The target is an autophagy-related protein from Eubrachyura, possibly a single domain of it.

Target sequence: MKGYSRRWEFSDQHTVEERKGLARRMKRHQPGNVPVVLGRAAQCRVGTYQELRVSAPGHMSLAQLHLALRTRIEVNPRHSIIFFIGNTLAPVTCTLASLYHNHANTDHFLYVTFCEENFQG

Starting nanobody (VHH), numbered sequentially along the chain: QVQLVESGGGLVRPGGSLRLSCAASGSTGDIYLMGWYRQAPGKQRELVARISDDGITRYADSVKGRFTISRDNAKNAVYLQMNSLKPEDTAVYYCNASIVRAGITEYWGQGTQVTVSS

Folding the sequences together gives this model.
């Protein structure tokens, strides 16, 4: 399965150095959390552009993160949700700490795309 | 709650100078980035200048050499010295601050009009 690409407003509007500074400060305020940029994939046929910048406990799974953010992200409850990091499918049972360790961007953020729709399989 | 209050806008002739000020008040916490954006009629809002709490600056190419951003961390204030003003600088100027707590929150001022005209 191919990953989803998208433009990130966060990286378009901030230099790498500014983003590193933000990540460092987020980690200082909440040790044990990971800084995440979460956004709807541009290739989704459902929904509108969404991008959030959050700090979440590393022990959380993506499933738990989704539930915690459910009211803030526009997700149709009748649709399935899938997550990608770049071209890599991220199983919802993975913890944020594991995903961060393996996939954090050079700016020290974890960039996660989501899409809620039926894929033709 | 954070409020950003701008001051210093006005009408000035080409070649003149203005100094914008913006102070943050309320539950400010850590303010990492403070800066100025502007929006002219019919154009998108654009970054003018931004400064971090440790003094790292960024300027739009169109203002480099003419505008200087500075910051007073004790007062949670940011300043924009605008010299050699041109009619193209006419816009509403907005103060912006990025505050880090459990996440990143951006706050915006109400804007102050700068008009450069004969």
């Amino acid at each position: 399965m191919k990953g989803y690409s998208r433009r990130w407003e966060f990286s378009d509007q901030h230099t790498v150095e500014e983003r590193k500074g933000l990540a460092r400060r987020m980690k200082r305020h909440q040790p044990g959390n990971v800084p995440v940029v979460l956004g709807r994939a541009a290739q989704c046929r459902v929904g509108t552009y969404q991008e959030l910048r959050v700090s979440a406990p590393g022990h959380m799974s993506l499933a738990q993160l989704h539930l915690a953010l459910r009211t803030r992200i526009e997700v149709n409850p009748r649709h399935s949700i899938i997550f990608f990091i770049g071209n890599t499918l991220a199983p919802v049972t993975c913890t944020l700490a594991s995903l961060y360790h393996n996939h954090a961007n050079t700016d020290h953020f974890l960039y996660v795309t989501f899409c809620e729709e039926n894929f033709q399989g | 709650q954070v409020q950003l209050v701008e001051s210093g806008g006005g009408l000035v002739r080409p070649g003149g100078s203005l100094r914008l000020s913006c102070a943050a008040s309320g539950s400010t916490g850590d303010i990492y980035l403070m800066g100025w954006y502007r929006q002219a009629p019919g154009k998108q809002r654009e970054l003018v200048a931004r400064i971090s709490d440790d003094g790292i600056t960024r300027y739009a190419d169109s203002v480099k050499g003419r505008f200087t951003i500075s910051r007073d961390n004790a007062k949670n204030a940011v300043y924009l010295q605008m010299n050699s003003l041109k009619p193209e600088d006419t816009a509403v100027y907005y103060c912006n601050a990025s505050i880090v707590r459990a996440g990143i929150t951006e706050y915006w001022g109400q804007g102050t009009q700068v008009t450069v005209s004969s």

All structures and binding changes described here come from computation on predicted interfaces, not from measurement.

Step 1 models R101N, in the binder's CDR3, and it appears to leave binding about the same. Arg101 only grazes the target's His29, and Asn101 makes similarly faint contact with target His29 and Gln30. The positive charge probably contributes little in this pose, and the starting design remains the incumbent.

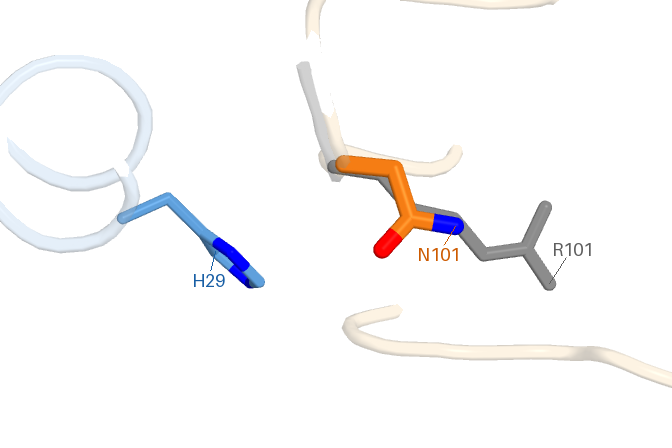
R101N is shown beside His29, with the old side chain in gray, the new one in orange and the target in blue. Dashes in these pictures mark polar contacts in a single prediction; the text follows the consensus of the predictions, so the two can differ.

In step 2, Y32F in CDR1 makes the nanobody a poorer predicted binder than the incumbent. Tyr32 lies against Glu18, Gly21, Leu22 and Arg25 on a target helix, whereas the variant cannot be placed reliably. Phenylalanine keeps the ring and lacks only the hydroxyl, which suggests that this polar group matters.

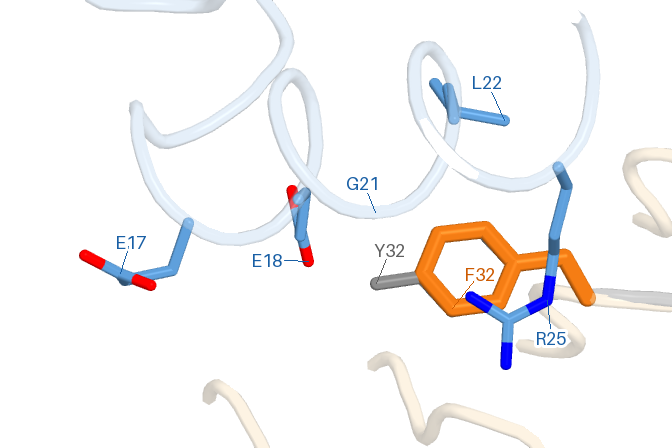
Y32F is shown with target Glu18, Gly21, Leu22 and Arg25.

If R101Q is introduced, as in step 3, binding is predicted to stay about the same, so the incumbent is retained. Like arginine, the neutral glutamine merely brushes target His29, consistent with a peripheral role for this side chain in the starting design.

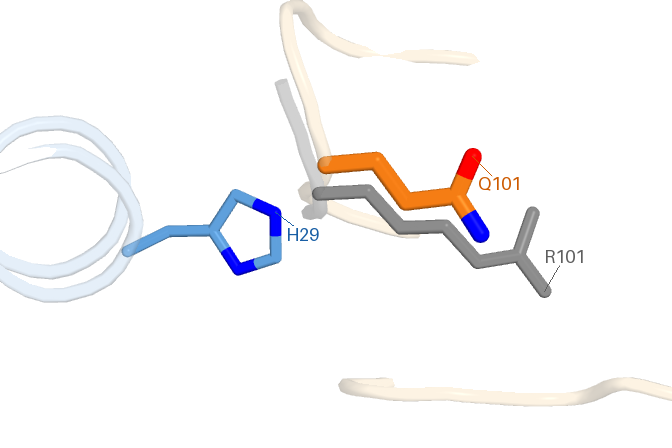
R101Q is shown next to target His29.

Given Y32S in step 4, the model expects diminished binding. No dependable pose emerges for the variant. Serine offers a hydroxyl but is probably too short to cover the target helix from Glu18 to Arg25 as tyrosine does. Together with Y32F, this suggests that neither a ring nor a hydroxyl suffices alone.

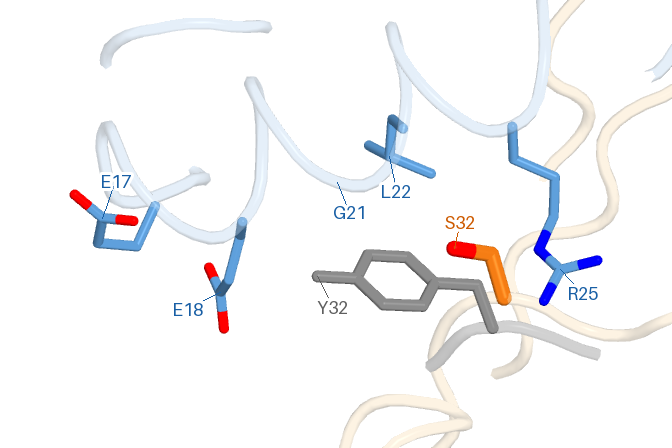
Y32S is shown against target Glu18, Gly21, Leu22 and Arg25.

The L33M variant of step 5 is predicted to engage the target less strongly than the incumbent does. Leu33, in CDR1, rests against target Glu18. Methionine is also hydrophobic, but its longer, more flexible chain may fit that spot less well; the variant's pose is too uncertain to confirm this.

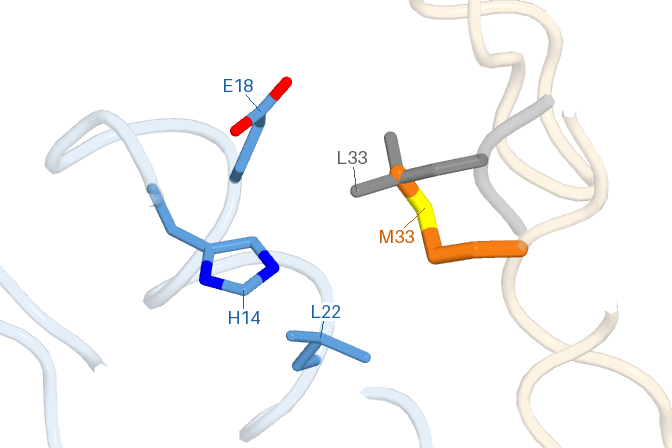
L33M is shown with target His14, Glu18 and Leu22.

Step 6 models Y32R, which appears to impair binding severely and leaves the complex without a trustworthy arrangement. The replacement removes the aromatic ring that lies on the target helix. It would also bring a positive charge near target Arg25, a plausible further penalty.

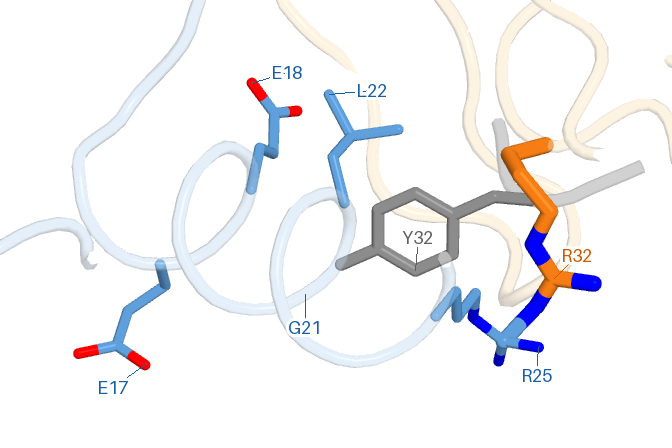
Y32R is shown among target Glu17, Glu18, Gly21, Leu22 and Arg25.

Relative to the incumbent, L33F in step 7 gives a poorer predicted binder. The variant has no well-defined placement on the target. A rigid aromatic ring may be too bulky for the space leucine occupies beside target Glu18, so added hydrophobic surface does not seem to be enough.

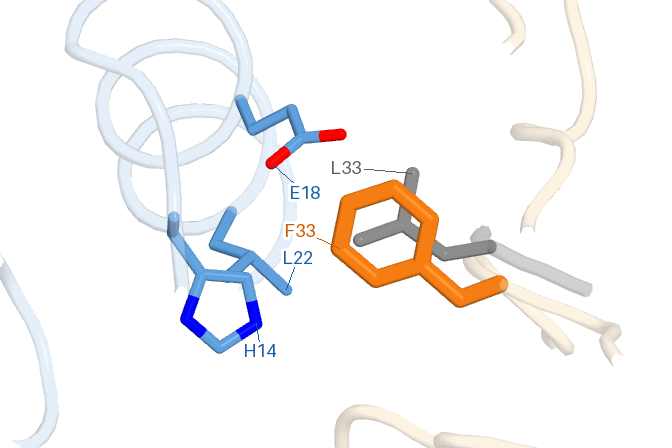
L33F is shown near target His14, Glu18 and Leu22.

If L33V is introduced in step 8, binding is expected to weaken. The pose is again unresolved, but the shorter valine may fail to reach target Glu18. With longer, bulkier and smaller side chains all faring worse, binder position 33 seems to depend on leucine's particular shape.

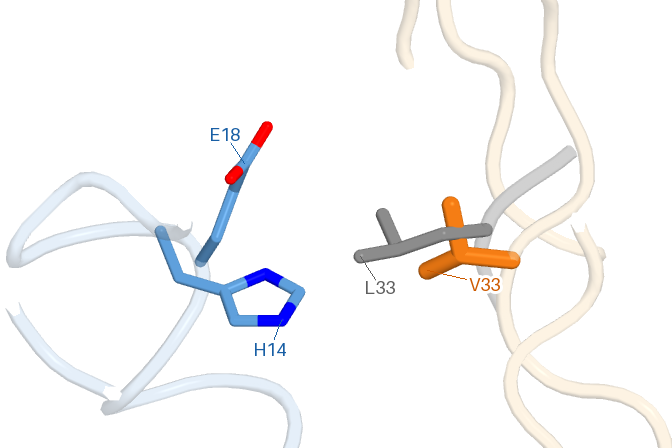
L33V is shown with target His14 and Glu18.

Given R50D in CDR2, the model expects diminished binding in step 9. Arg50 forms a hydrogen bond to the backbone of target Gln13 and a salt bridge with target Glu18. The variant yields no reliable pose, but a short, acidic aspartate is unlikely to reproduce either interaction and may repel the glutamate.

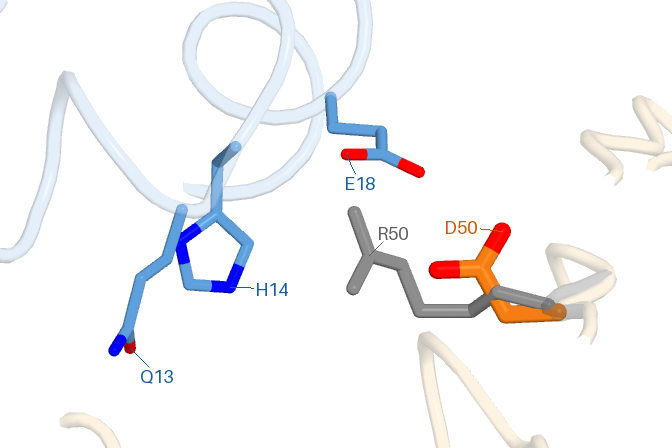
R50D is laid onto the earlier design's pose, with target Gln13, His14 and Glu18.

In step 10, the I104V variant is predicted to bind less strongly than the incumbent, which is still the starting design. Ile104, in CDR3, nestles against a largely hydrophobic target patch of Phe10, Leu22, Met26, Arg53 and Phe109. Valine may give up some of that packing while offering nothing new in backbone shape, although its own contacts cannot be assigned with confidence.

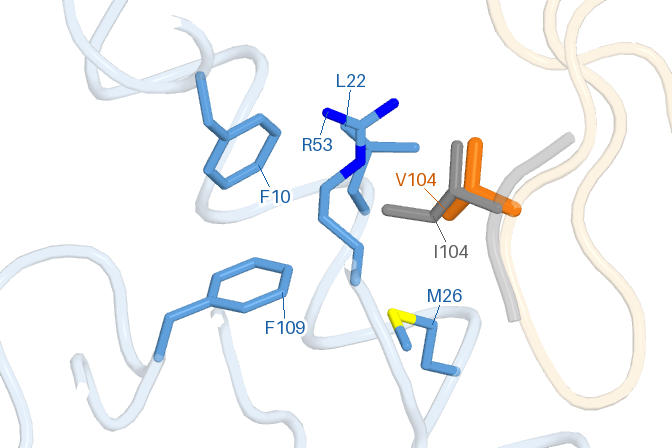
I104V is shown with target Phe10, Leu22, Met26, Arg53 and Phe109.

Step 11 models S98L in CDR3, and it appears to enhance binding, making this variant the incumbent. Ser98 has no steady target contact, and Leu98 only just reaches target His14, but the surrounding interface adjusts. Binder Tyr32 exchanges packing on target Glu18 for a hydrogen bond to its backbone. Binder Arg50 moves its hydrogen bond from the target's Gln13 backbone to His14, and binder Arg58 gains a salt bridge with target Glu18. The benefit may therefore be largely indirect, with the larger side chain settling nearby polar contacts.

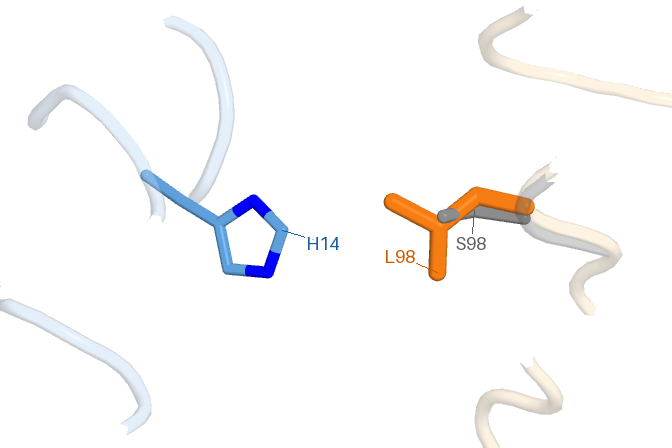
S98L is shown beside target His14.

Relative to the new incumbent, Y32M in step 12 makes a far poorer predicted binder. Tyr32 now combines its hydrogen bond to the target's Glu18 backbone with packing against Gly21, Leu22 and Arg25. Methionine has neither ring nor hydroxyl and gives no credible pose, supporting the inference that both features are needed.

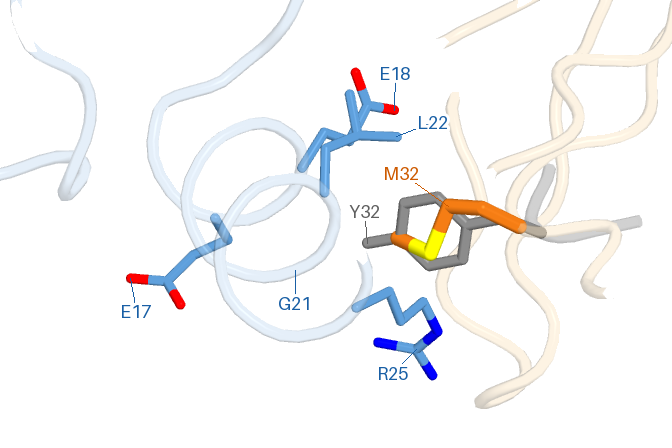
Y32M is shown alongside target Glu18, Gly21, Leu22 and Arg25.

If I104P is introduced in step 13, predicted binding improves, and the incumbent becomes S98L+I104P. Proline keeps contact with target Leu22, Met26 and Arg53, leaves Phe10 and picks up Val54. Elsewhere, binder Asp54 gains a salt bridge with target Arg25, while binder Glu106 gains a hydrogen bond to target His14 and a salt bridge with target Arg53. Unlike the similarly sized valine, proline locks its backbone in a ring, which may hold CDR3 in a shape that favors these contacts.

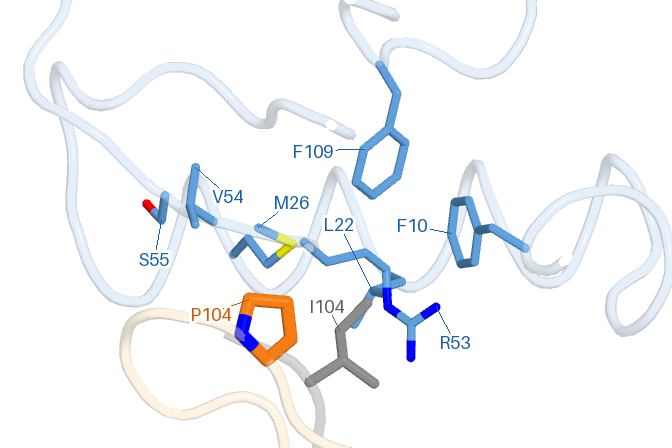
I104P is shown with target Phe10, Leu22, Met26, Arg53 and Val54.

Given D53E in CDR2, the model expects greatly diminished binding in step 14. Glu53 preserves the salt bridge that Asp53 makes with target Arg25, and the losses lie elsewhere. Binder Arg58 loses its salt bridge with target Glu18, and binder Glu106 loses its bonds to target His14 and Arg53, although binder Arg50 regains its hydrogen bond to the target's Gln13 backbone. Accommodating the extra methylene may displace the binder enough to disturb distant pairs.

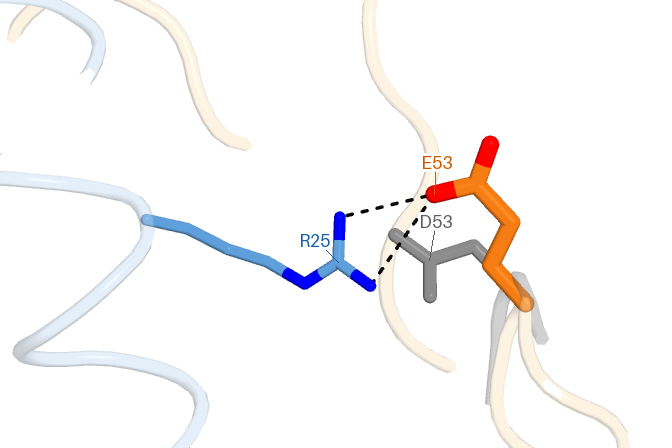
D53E is shown next to target Arg25.

In step 15, R101Q is made in the S98L+I104P background, and the variant is predicted to engage the target more strongly than the incumbent does. Where Arg101 skims target His29, Gln101 settles against it and uses its own backbone to hydrogen-bond with target Arg53. The pose shifts: binder framework residue Tyr37 now packs against target Gln13 and hydrogen-bonds to its side chain and backbone, while binder Pro104 withdraws from target Leu22, Met26 and Arg53. The same replacement is neutral in step 3, so its benefit apparently depends on one or both of the intervening changes. S98L+R101Q+I104P is carried forward.

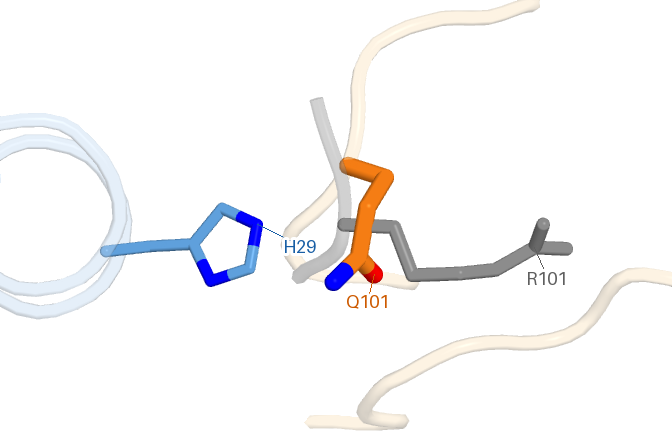
R101Q is shown with target His29.

Step 16 models T105S in CDR3, which appears to impair binding sharply. Thr105 sits against target Phe10, Glu51, Leu52 and Arg53, with hydrogen bonds to Glu51 and, through its backbone, Arg53. Serine interacts only with Glu51. Binder Tyr37 also loses its bond to the target's Gln13 side chain, and binder Asp54 its salt bridge with target Arg25. Threonine's methyl group probably supplies packing and helps keep the loop extended along the target strand.

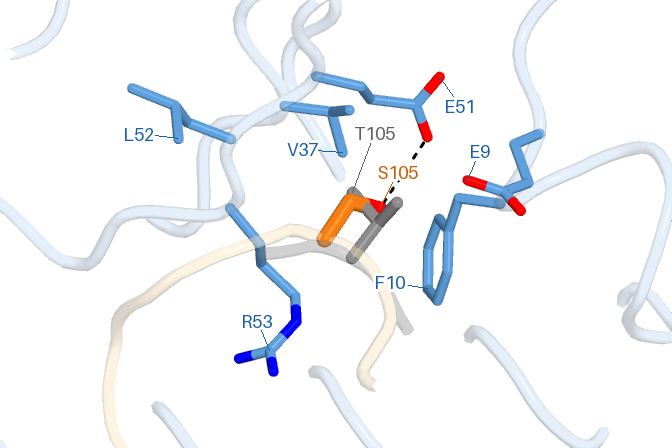
T105S is shown with target Phe10, Glu51, Leu52 and Arg53.

Compared with the incumbent, R50E in step 17 yields a much poorer predicted binder. Arg50 at this stage hydrogen-bonds to target His14, and the variant cannot be positioned with any certainty. As with aspartate, the likely causes are the loss of arginine's long hydrogen-bond donor and the arrival of a negative charge near target Glu18.

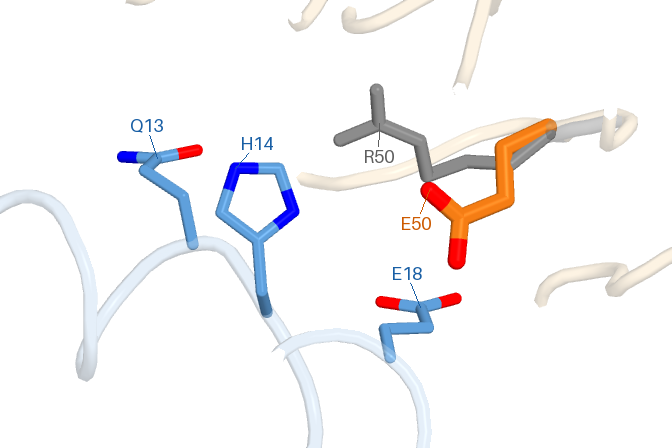
R50E is laid onto the earlier design's pose, beside target Gln13, His14 and Glu18.

If L98V is introduced in step 18, binding is expected to weaken greatly. In the incumbent, Leu98 is seated against target Phe10, His14 and Leu22, of which valine reaches only Leu22. Binder Tyr37 also loses its hold on target Gln13. New contacts from binder Arg50 to target Gln13 and His14, and a backbone hydrogen bond between binder Gly103 and target Ser55, do not compensate. Leucine's extra reach seems necessary to span this patch.

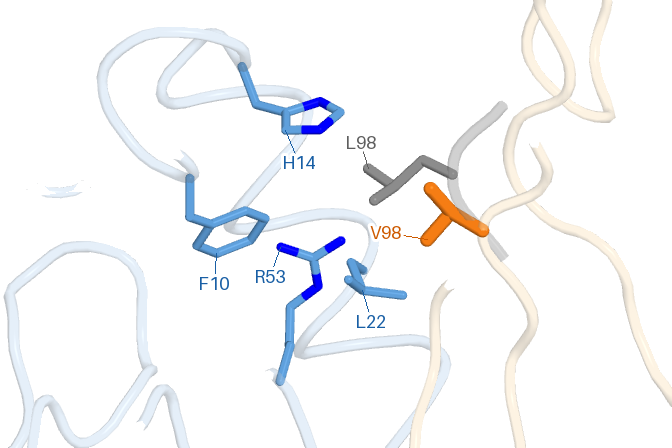
L98V is shown with target Phe10, His14, Leu22 and Arg53.

The best design overall is S98L+R101Q+I104P, which has a confidently modeled interface and is predicted to bind far better than the starting nanobody.

Final sequence: QVQLVESGGGLVRPGGSLRLSCAASGSTGDIYLMGWYRQAPGKQRELVARISDDGITRYADSVKGRFTISRDNAKNAVYLQMNSLKPEDTAVYYCNALIVQAGPTEYWGQGTQVTVSS

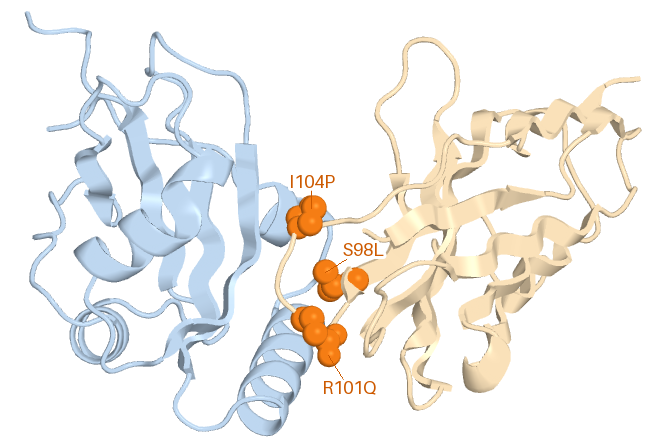
The whole final complex is shown with the target in pale blue, the binder in pale orange and the side chains changed by S98L+R101Q+I104P as orange spheres.

The predictions favor a binder that grips both the target's helical face and its Glu51 to Val54 strand. On the helical face, they call for tyrosine at binder position 32, apparently for both ring and hydroxyl, and leucine at 33 against target Glu18. Complementary polar residues surround these: binder Arg50 bonds to target His14, binder Arg58 pairs with target Glu18, and binder Asp53 and Asp54 pair with target Arg25. Binder Tyr37, Glu106 and Trp108 gather around target Gln13, although their roles, like those of Asp54 and Arg58, rest on modeled contacts alone.

In CDR3, the predictions favor leucine at 98 to span target Phe10, His14 and Leu22, and threonine at 105 to pack and hydrogen-bond along the strand, while the loop's backbone bonds to target Arg53. Proline is preferred at 104, probably for loop shape more than direct packing. Glutamine at 101, against target His29, helps once Leu98 and Pro104 are present, so a neutral replacement can merit another try after the interface changes.

The predictions disfavor acidic residues at binder position 50 and every tested alternative to Tyr32 or Leu33. They also warn against assuming that conservative replacements are safe: D53E, L98V and T105S each add or remove a single carbon, and each carries a large predicted cost in binding.